The target is a coiled coil domain-containing protein from Gammaproteobacteria. The binding site spans a helix near its N-terminus, a helical stretch farther along the chain, and the loop that follows.

Target sequence: MALKVDINELLETLKQERDELKVKMHLAKMELQEEWDKAEKQWEHFKTKADEILEEGKDVAEDVIESAKVVGEELKNAYQRIRERV

The starting antibody Fv: VH: QVQLVQSGAEVKKPGASVKVSCKAFGYTSDDYSIHWVRQAPGQGLEWVGWIRRSSGKTNYAQKFQGRVTMTRDTSISTAYMELSRLRSDDTAVYYCARRESGSTYLDIWGQGTMVTVSS VL: DIQMTQSPSSVSASVGDRVTIACRASESIYILLNWYQQRPGKAPQLLIYAASSLQSGVPSRFSGSGSGTDFTLTINSLQPEDFATYYCQQSYSGAWTFGGGTKLEIK

Backbone model:
Amino acid sequence: MALKVDINELLETLKQERDELKVKMHLAKMELQEEWDKAEKQWEHFKTKADEILEEGKDVAEDVIESAKVVGEELKNAYQRIRERV
Amino acid sequence: QVQLVQSGAEVKKPGASVKVSCKAFGYTSDDYSIHWVRQAPGQGLEWVGWIRRSSGKTNYAQKFQGRVTMTRDTSISTAYMELSRLRSDDTAVYYCARRESGSTYLDIWGQGTMVTVSS
Amino acid sequence: DIQMTQSPSSVSASVGDRVTIACRASESIYILLNWYQQRPGKAPQLLIYAASSLQSGVPSRFSGSGSGTDFTLTINSLQPEDFATYYCQQSYSGAWTFGGGTKLEIK
């Protein structure tokens, strides 16, 4: 299984979700701001993990990649919850 | 608008070293890596390696291991590539290019630095 | 290292033609394949990433396809400004590699 491809696909999905929500958060009332701030921290955390995986290539341990996927999926879920409230 | 500006052309003799700089303008807070790619006259692109801005971590193409050193100075947003024990087949244009955090491609390229190695 | 083989090494075509450039990887790189355009005397510019995603500002006449080991770049309705050299590049391994390039000449 190409775990790097899974990370790349998750990155692109999360970028798209983030970009769409960011526009809506700019226009929405600030009651969701705390949840959005948490999601932005998770996004930076995920980007850092993804950068390590994608730049280091096939030398990265499989469990590091699986850990990054968990972080990314949790962020995906966070974006889904925010989307339902905007 | 993000821009990479490289140092000027260099002429070196075989056995010498060269250090090329790459200064980033217009960057904000996002992390990035600088990749170095060279192109000999009339030839294709050849990847040399990368340096991560935040950590200074590097990865070099096997062909250049032991001859290349990449460094950066975050206070002036500048990356450097030094190539030692130069020989005539190191004559090339050396580009720096950016990989932004969260991408797998090189979206911004410097103008290139011609390095000529001749006796 | 993963070797990237481009074909043809050069092609002549007329304005309005459809041109296809091939890129083959020595092992599966899945979709982690980028395409760059380099005009004479200029630095390369990103055209396509992840095999088929167009970079912002790239005309829709450019498209990319493929996965695994076989990839293509297609230019529909060739324009005079498309006269350039095109490179594929894999980002799957930690040691990035480029194809040898395809020079597109306008008849």

Numbering is sequential along each chain. Binder residues are marked VH or VL, and unmarked residues belong to the target. The site offers K4, V5, N8, E9 and E12 on the first helix, and an acidic patch of D51, E52, E55 and E56 flanked by K47 and K58. All structures and outcomes here are computational estimates, and none has been measured. Each variant is built on the best design so far, called the baseline, and compared with it.

## Variant 1

Q: What happens with VH W50Y and VL Y49R?

A: The pair underperforms in silico. VH W50 rests against E55, while VL Y49, in the framework, only grazes E12. A smaller ring may cover E55 less well, but the variant cannot be placed reliably on the target, so its contacts are unknown.

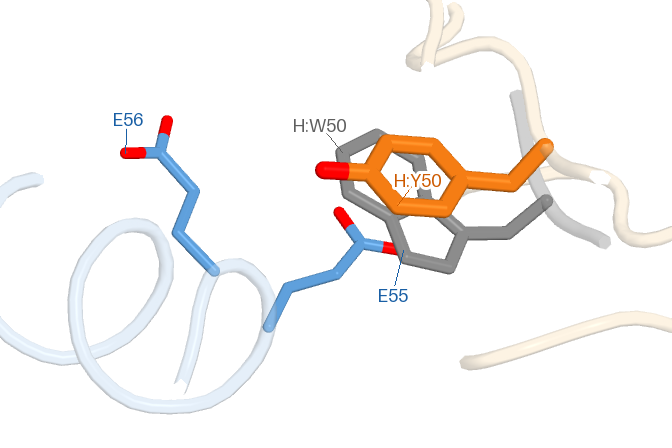
VH W50Y near E55 and E56, with the old side chain in gray, the new one in orange and target residues in blue. Only one of the repeated predictions is pictured each time, with dashes for its possible hydrogen bonds; the text goes by what most predictions agree on, which may be fewer bonds.

## Variant 2

Q: How do VL Y30N and VL Y49E fare?

A: They underperform the baseline in silico. VL Y30 in CDR-L1 lies against A2 and V5, small nonpolar residues that probably suit a ring better than an amide. VL E49 could also bring a like charge near E12, though the binding geometry is too uncertain to tell.

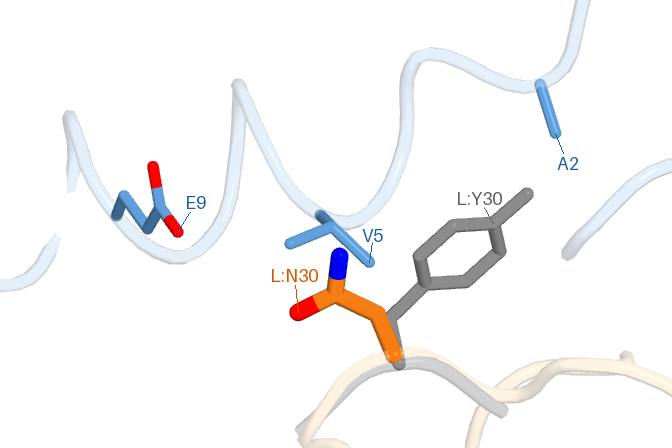
VL Y30N with target residues A2, V5 and E9.

## Variant 3

Q: What about two new aromatics, VH S33Y and VH R99F?

A: In silico, this variant underperforms by a wide margin. In the baseline, VH S33 hydrogen bonds to E55, and VH R99 forms salt bridges with D51 and E55. No dependable complex emerges, but phenylalanine cannot supply that positive charge, and tyrosine may crowd the serine's spot.

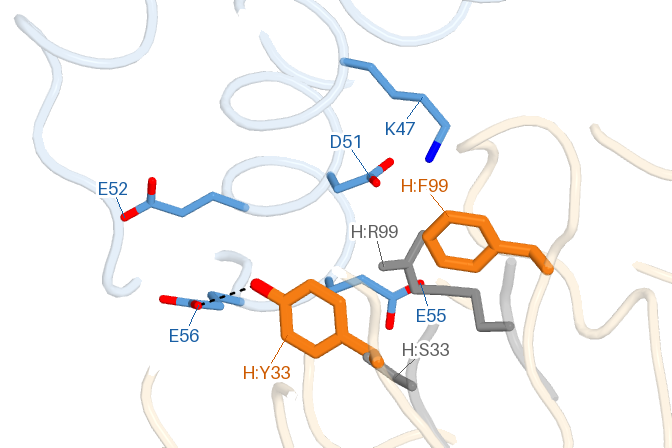
VH S33Y and VH R99F among K47, D51, E52, E55 and E56.

## Variant 4

Q: What does VH W50Y do alongside VH G102E?

A: The combination underperforms in silico, and its placement is unresolved. VH G102 in CDR-H3 hydrogen bonds through its backbone to K15 and D51. A glutamate there may be repelled by D51, although replacing the tryptophan against E55 could contribute too.

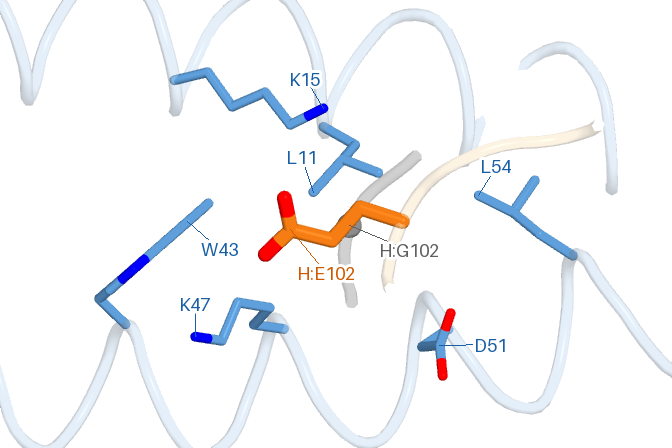
VH G102E with L11, K15, W43, K47, D51 and L54.

## Variant 5

Q: How does VH S33Y pair with VL Y30F?

A: It underperforms heavily in silico, leaving no trustworthy picture of the new contacts. VL F30 retains a ring that could meet A2 and V5, so suspicion falls on replacing the small serine that bonds to E55. Neither substitution is tested alone, however.

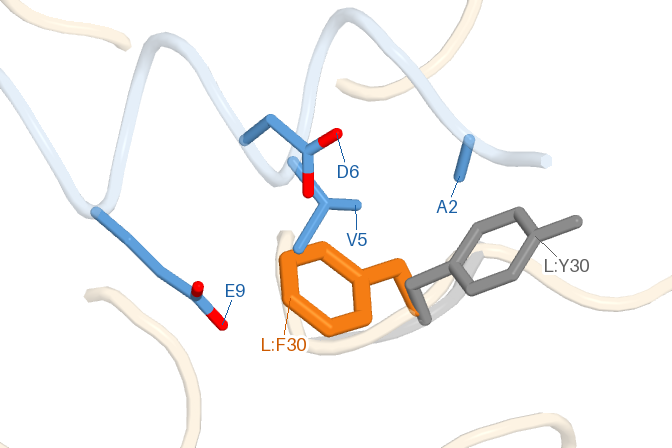
VL Y30F, laid onto the baseline's pose, near A2, V5, D6 and E9.

## Variant 6

Q: What follows from VH R99S with VL L32N?

A: The result underperforms by a large margin in silico. Serine has neither the reach nor the charge for the arginine's salt bridges to D51 and E55, and VL L32, which sat against N8, becomes polar. Lost charge pairing is a plausible cause, though the new interface cannot be modelled with confidence.

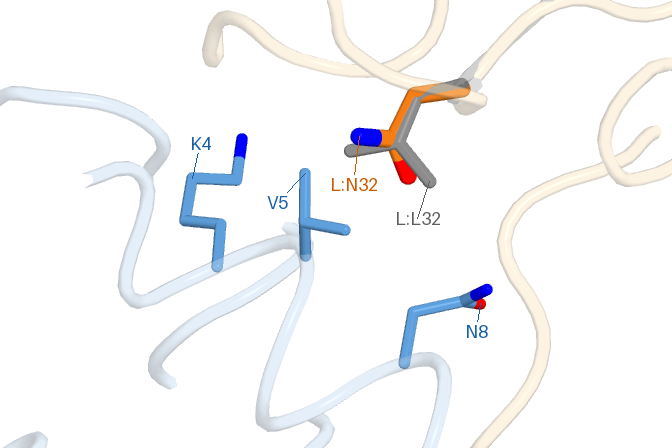
VL L32N, laid onto the baseline's pose, beside K4, V5 and N8.

## Variant 7

Q: Where do VH G102W and VL Y49H land?

A: Far behind: they underperform in silico, with no settled binding position. Tryptophan may be too bulky where the glycine backbone approaches K15 and D51. VL Y49 had only a glancing contact with E12 to lose.

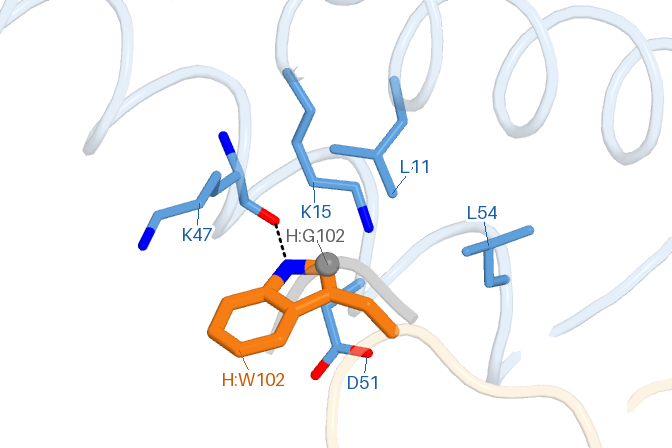
VH G102W with L11, K15, K47, D51 and L54.

## Variant 8

Q: What is the effect of VH D30T and VL I31Y?

A: This variant outperforms the baseline in silico, and both substitutions carry forward. VL I31 only brushed V5 and N8, whereas the tyrosine leans on V5 and hydrogen bonds to the backbone of V5 and E9. A ring tipped with a hydroxyl seems well suited to this partly nonpolar, partly polar helix.

VH T30 makes no lasting contact, giving up a salt bridge to K47 but removing a negative charge near E44. Elsewhere, VL E27 gains a salt bridge to K58, VL Y92 meets the same lysine, and VL Y30 trades A2 for L3. Either substitution could account for the gain.

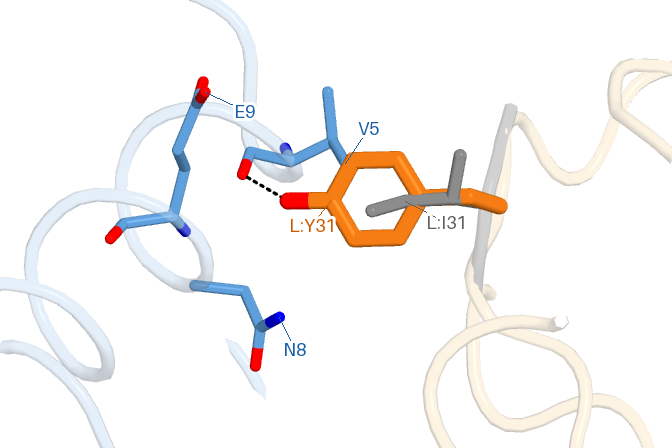
VL I31Y beside V5, N8 and E9.

## Variant 9

Q: How do VH S33N and VH G102Y compare with this baseline?

A: They underperform it sharply in silico. Both enlarge small residues that hydrogen bond to the acidic patch, VH S33 to E55 and VH G102 to D51. Crowding is a reasonable guess, but there is no reliable structure to check it against.

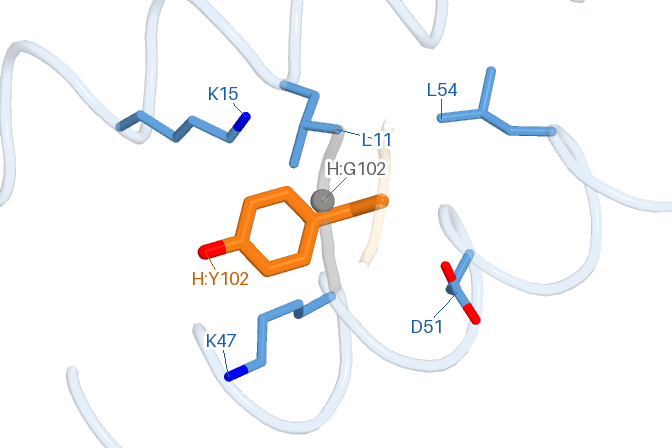
VH G102Y with L11, K15, K47, D51 and L54.

## Variant 10

Q: What comes of VH S103T and VL A95P?

A: Together they outperform by a wide margin in silico and become the new baseline. Their own contacts do not explain it: VH 103 exchanges a faint touch on K15 for one on L54, and VL 95 has no steady partner before or after.

Around them, VL S93 gains a hydrogen bond to the K58 backbone, VL W96 settles against E55, and VH R52 against D51. Lost are the bonds from VH G102 to K15 and VL Y31 to V5, along with VL Y92's contact with K58. Proline and threonine both restrict backbone motion, so they may hold CDR-L3 and CDR-H3 in favorable shapes.

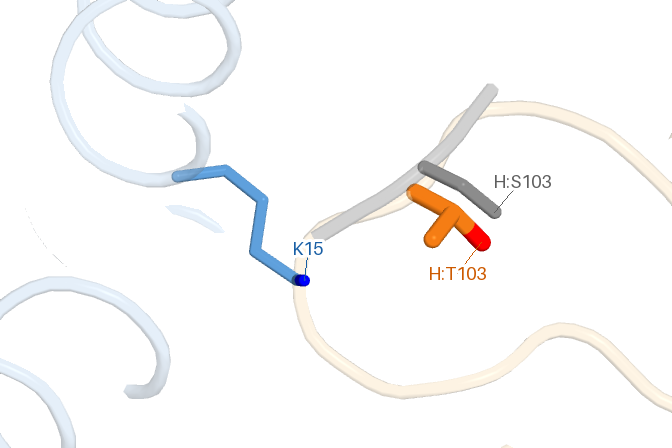
VH S103T near K15.

## Variant 11

Q: What happens when VL Y30D and VL Y92K replace two rings with charges?

A: The design underperforms badly in silico. VL D30 still touches V5, and VL K92 keeps the backbone hydrogen bond to K4, but the tyrosine's packing against K4 is gone. VL Y31 also loses its bond to E9. An acid against valine and a lysine beside another lysine both look like poor matches.

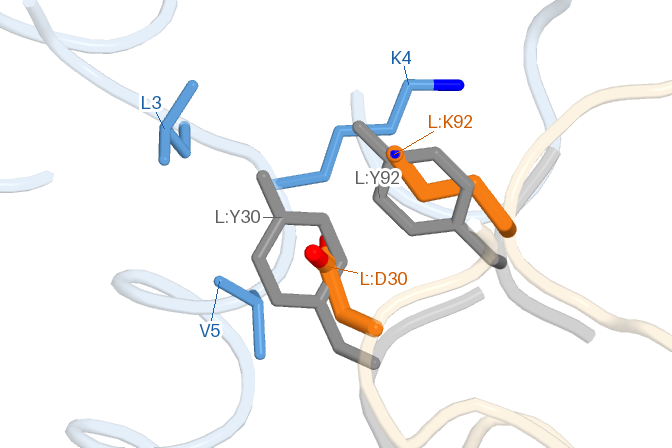
VL Y92K and VL Y30D with L3, K4 and V5.

## Variant 12

Q: How does VH G102L do with VL S93T?

A: In silico, the pair underperforms. The leucine keeps the backbone bond to D51 and nestles against L11, K47, A50 and D51. However, VL T93 loses the bond to the K58 backbone, VL E27 loses its salt bridge, and VH R52 lets go of D51. New contacts from VH W50 to E56, VH R99 to the D51 backbone and VL S91 to K4 apparently do not compensate. A side chain can fill space while the interface as a whole loses ground.

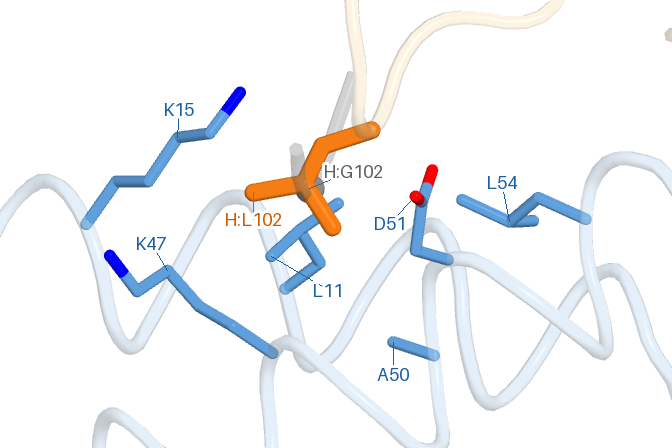
VH G102L among L11, K15, K47, A50, D51 and L54.

## Variant 13

Q: What about VH R99M and VL G94L?

A: This variant underperforms severely in silico and yields no credible binding arrangement. Methionine is long but neutral, so it cannot form salt bridges with D51 and E55. Leucine may also disturb the close backbone-to-backbone hydrogen bond between VL G94 and E56.

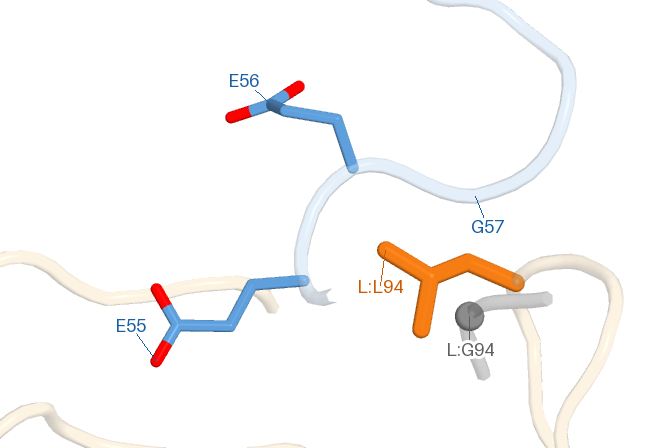
VL G94L next to E55, E56 and G57.

## Variant 14

Q: What do VH T103I and VL E27D change?

A: They underperform the baseline greatly in silico. Aspartate keeps the charge of VL E27 but is one carbon shorter, and the salt bridge to K58 fades to a marginal contact, suggesting that reach matters. VH I103 skims K15 instead of L54, and VH R52 no longer lies against D51, so the VH substitution may share the blame.

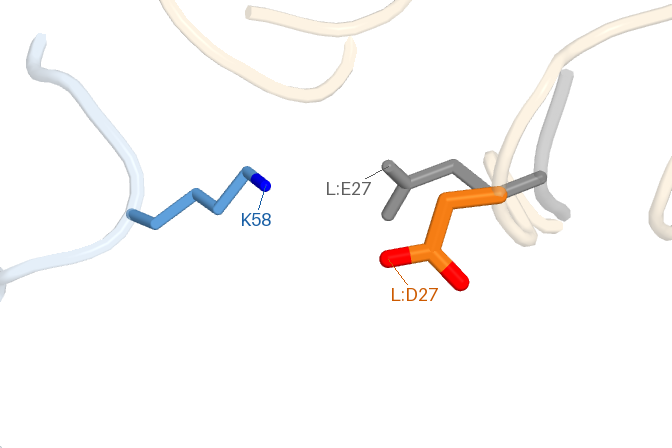
VL E27D and target residue K58.

## Variant 15

Q: How do VL Y31R and VL G94S fare?

A: The pair underperforms in silico. VL Y31 covered V5, E9 and E12 and bonded to the E9 backbone, while arginine finds no stable partner despite the nearby acids. VL S94 loses the backbone bond to E56 and merely brushes G57. VL E27 and VL S93 also release K58, and VL W96 leaves E55. Added contacts to E56 from VH W50, VH R52 and VH K57 seem insufficient to offset this.

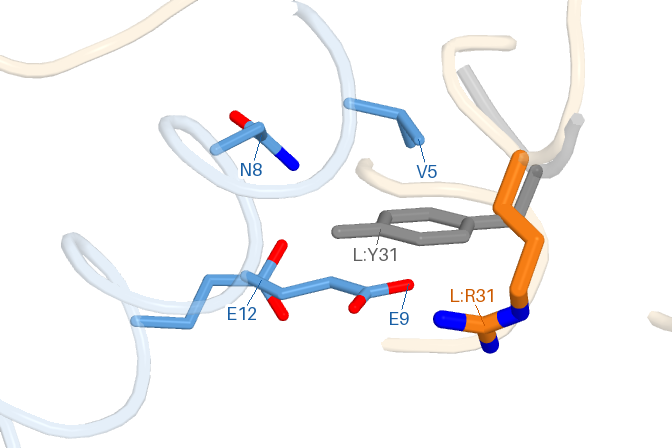
VL Y31R with V5, N8, E9 and E12.

## What this target wants

The best design overall is variant 10, which far outperforms the start in silico. It carries VH D30T, VH S103T, VL I31Y and VL A95P, and its interface is predicted with moderate confidence.

Its sequence: VH: QVQLVQSGAEVKKPGASVKVSCKAFGYTSTDYSIHWVRQAPGQGLEWVGWIRRSSGKTNYAQKFQGRVTMTRDTSISTAYMELSRLRSDDTAVYYCARRESGTTYLDIWGQGTMVTVSS VL: DIQMTQSPSSVSASVGDRVTIACRASESIYYLLNWYQQRPGKAPQLLIYAASSLQSGVPSRFSGSGSGTDFTLTINSLQPEDFATYYCQQSYSGPWTFGGGTKLEIK

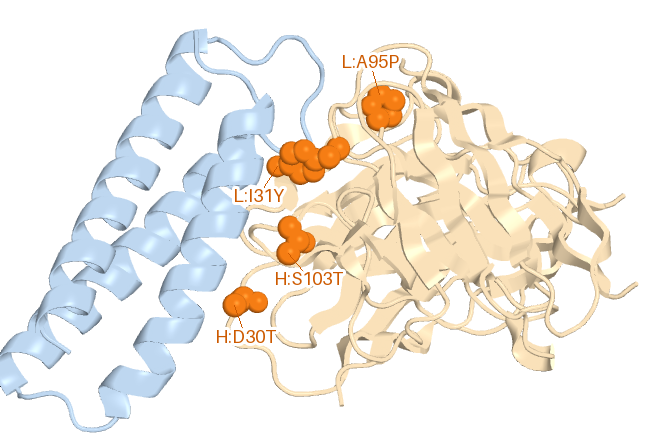
The final complex, with the target in pale blue, the binder in pale orange and side chains that differ from the start as orange spheres.

At the acidic patch, the predictions favor positive charges and compact hydrogen bond donors. VH R99 pairs with D51 and E55, VH R52 with E52 and E55, and VH K57 with E52 and E56. E55 is the hub, also bonding to VH S33 and VH H35 and lying against VH W50 and VL W96.

Along the first helix, they favor aromatic and nonpolar side chains: VL Y30 and VL Y31 at V5, VL L32 at N8, and VL Y92 at K4. At K58, the preferred partners are the long acid VL E27 and the small hydroxyl of VL S93. Glycine at VH 102 and VL 94 appears to let the backbone approach D51 and E56, while VH T103 and VL P95 are favored together, perhaps for loop shape.

Since every substitution comes paired with another, these preferences are inferences. The predictions argue against neutralizing VH R99, enlarging VH S33 or either glycine, shortening VL E27, and exchanging the contacting VL tyrosines for charged or small polar residues.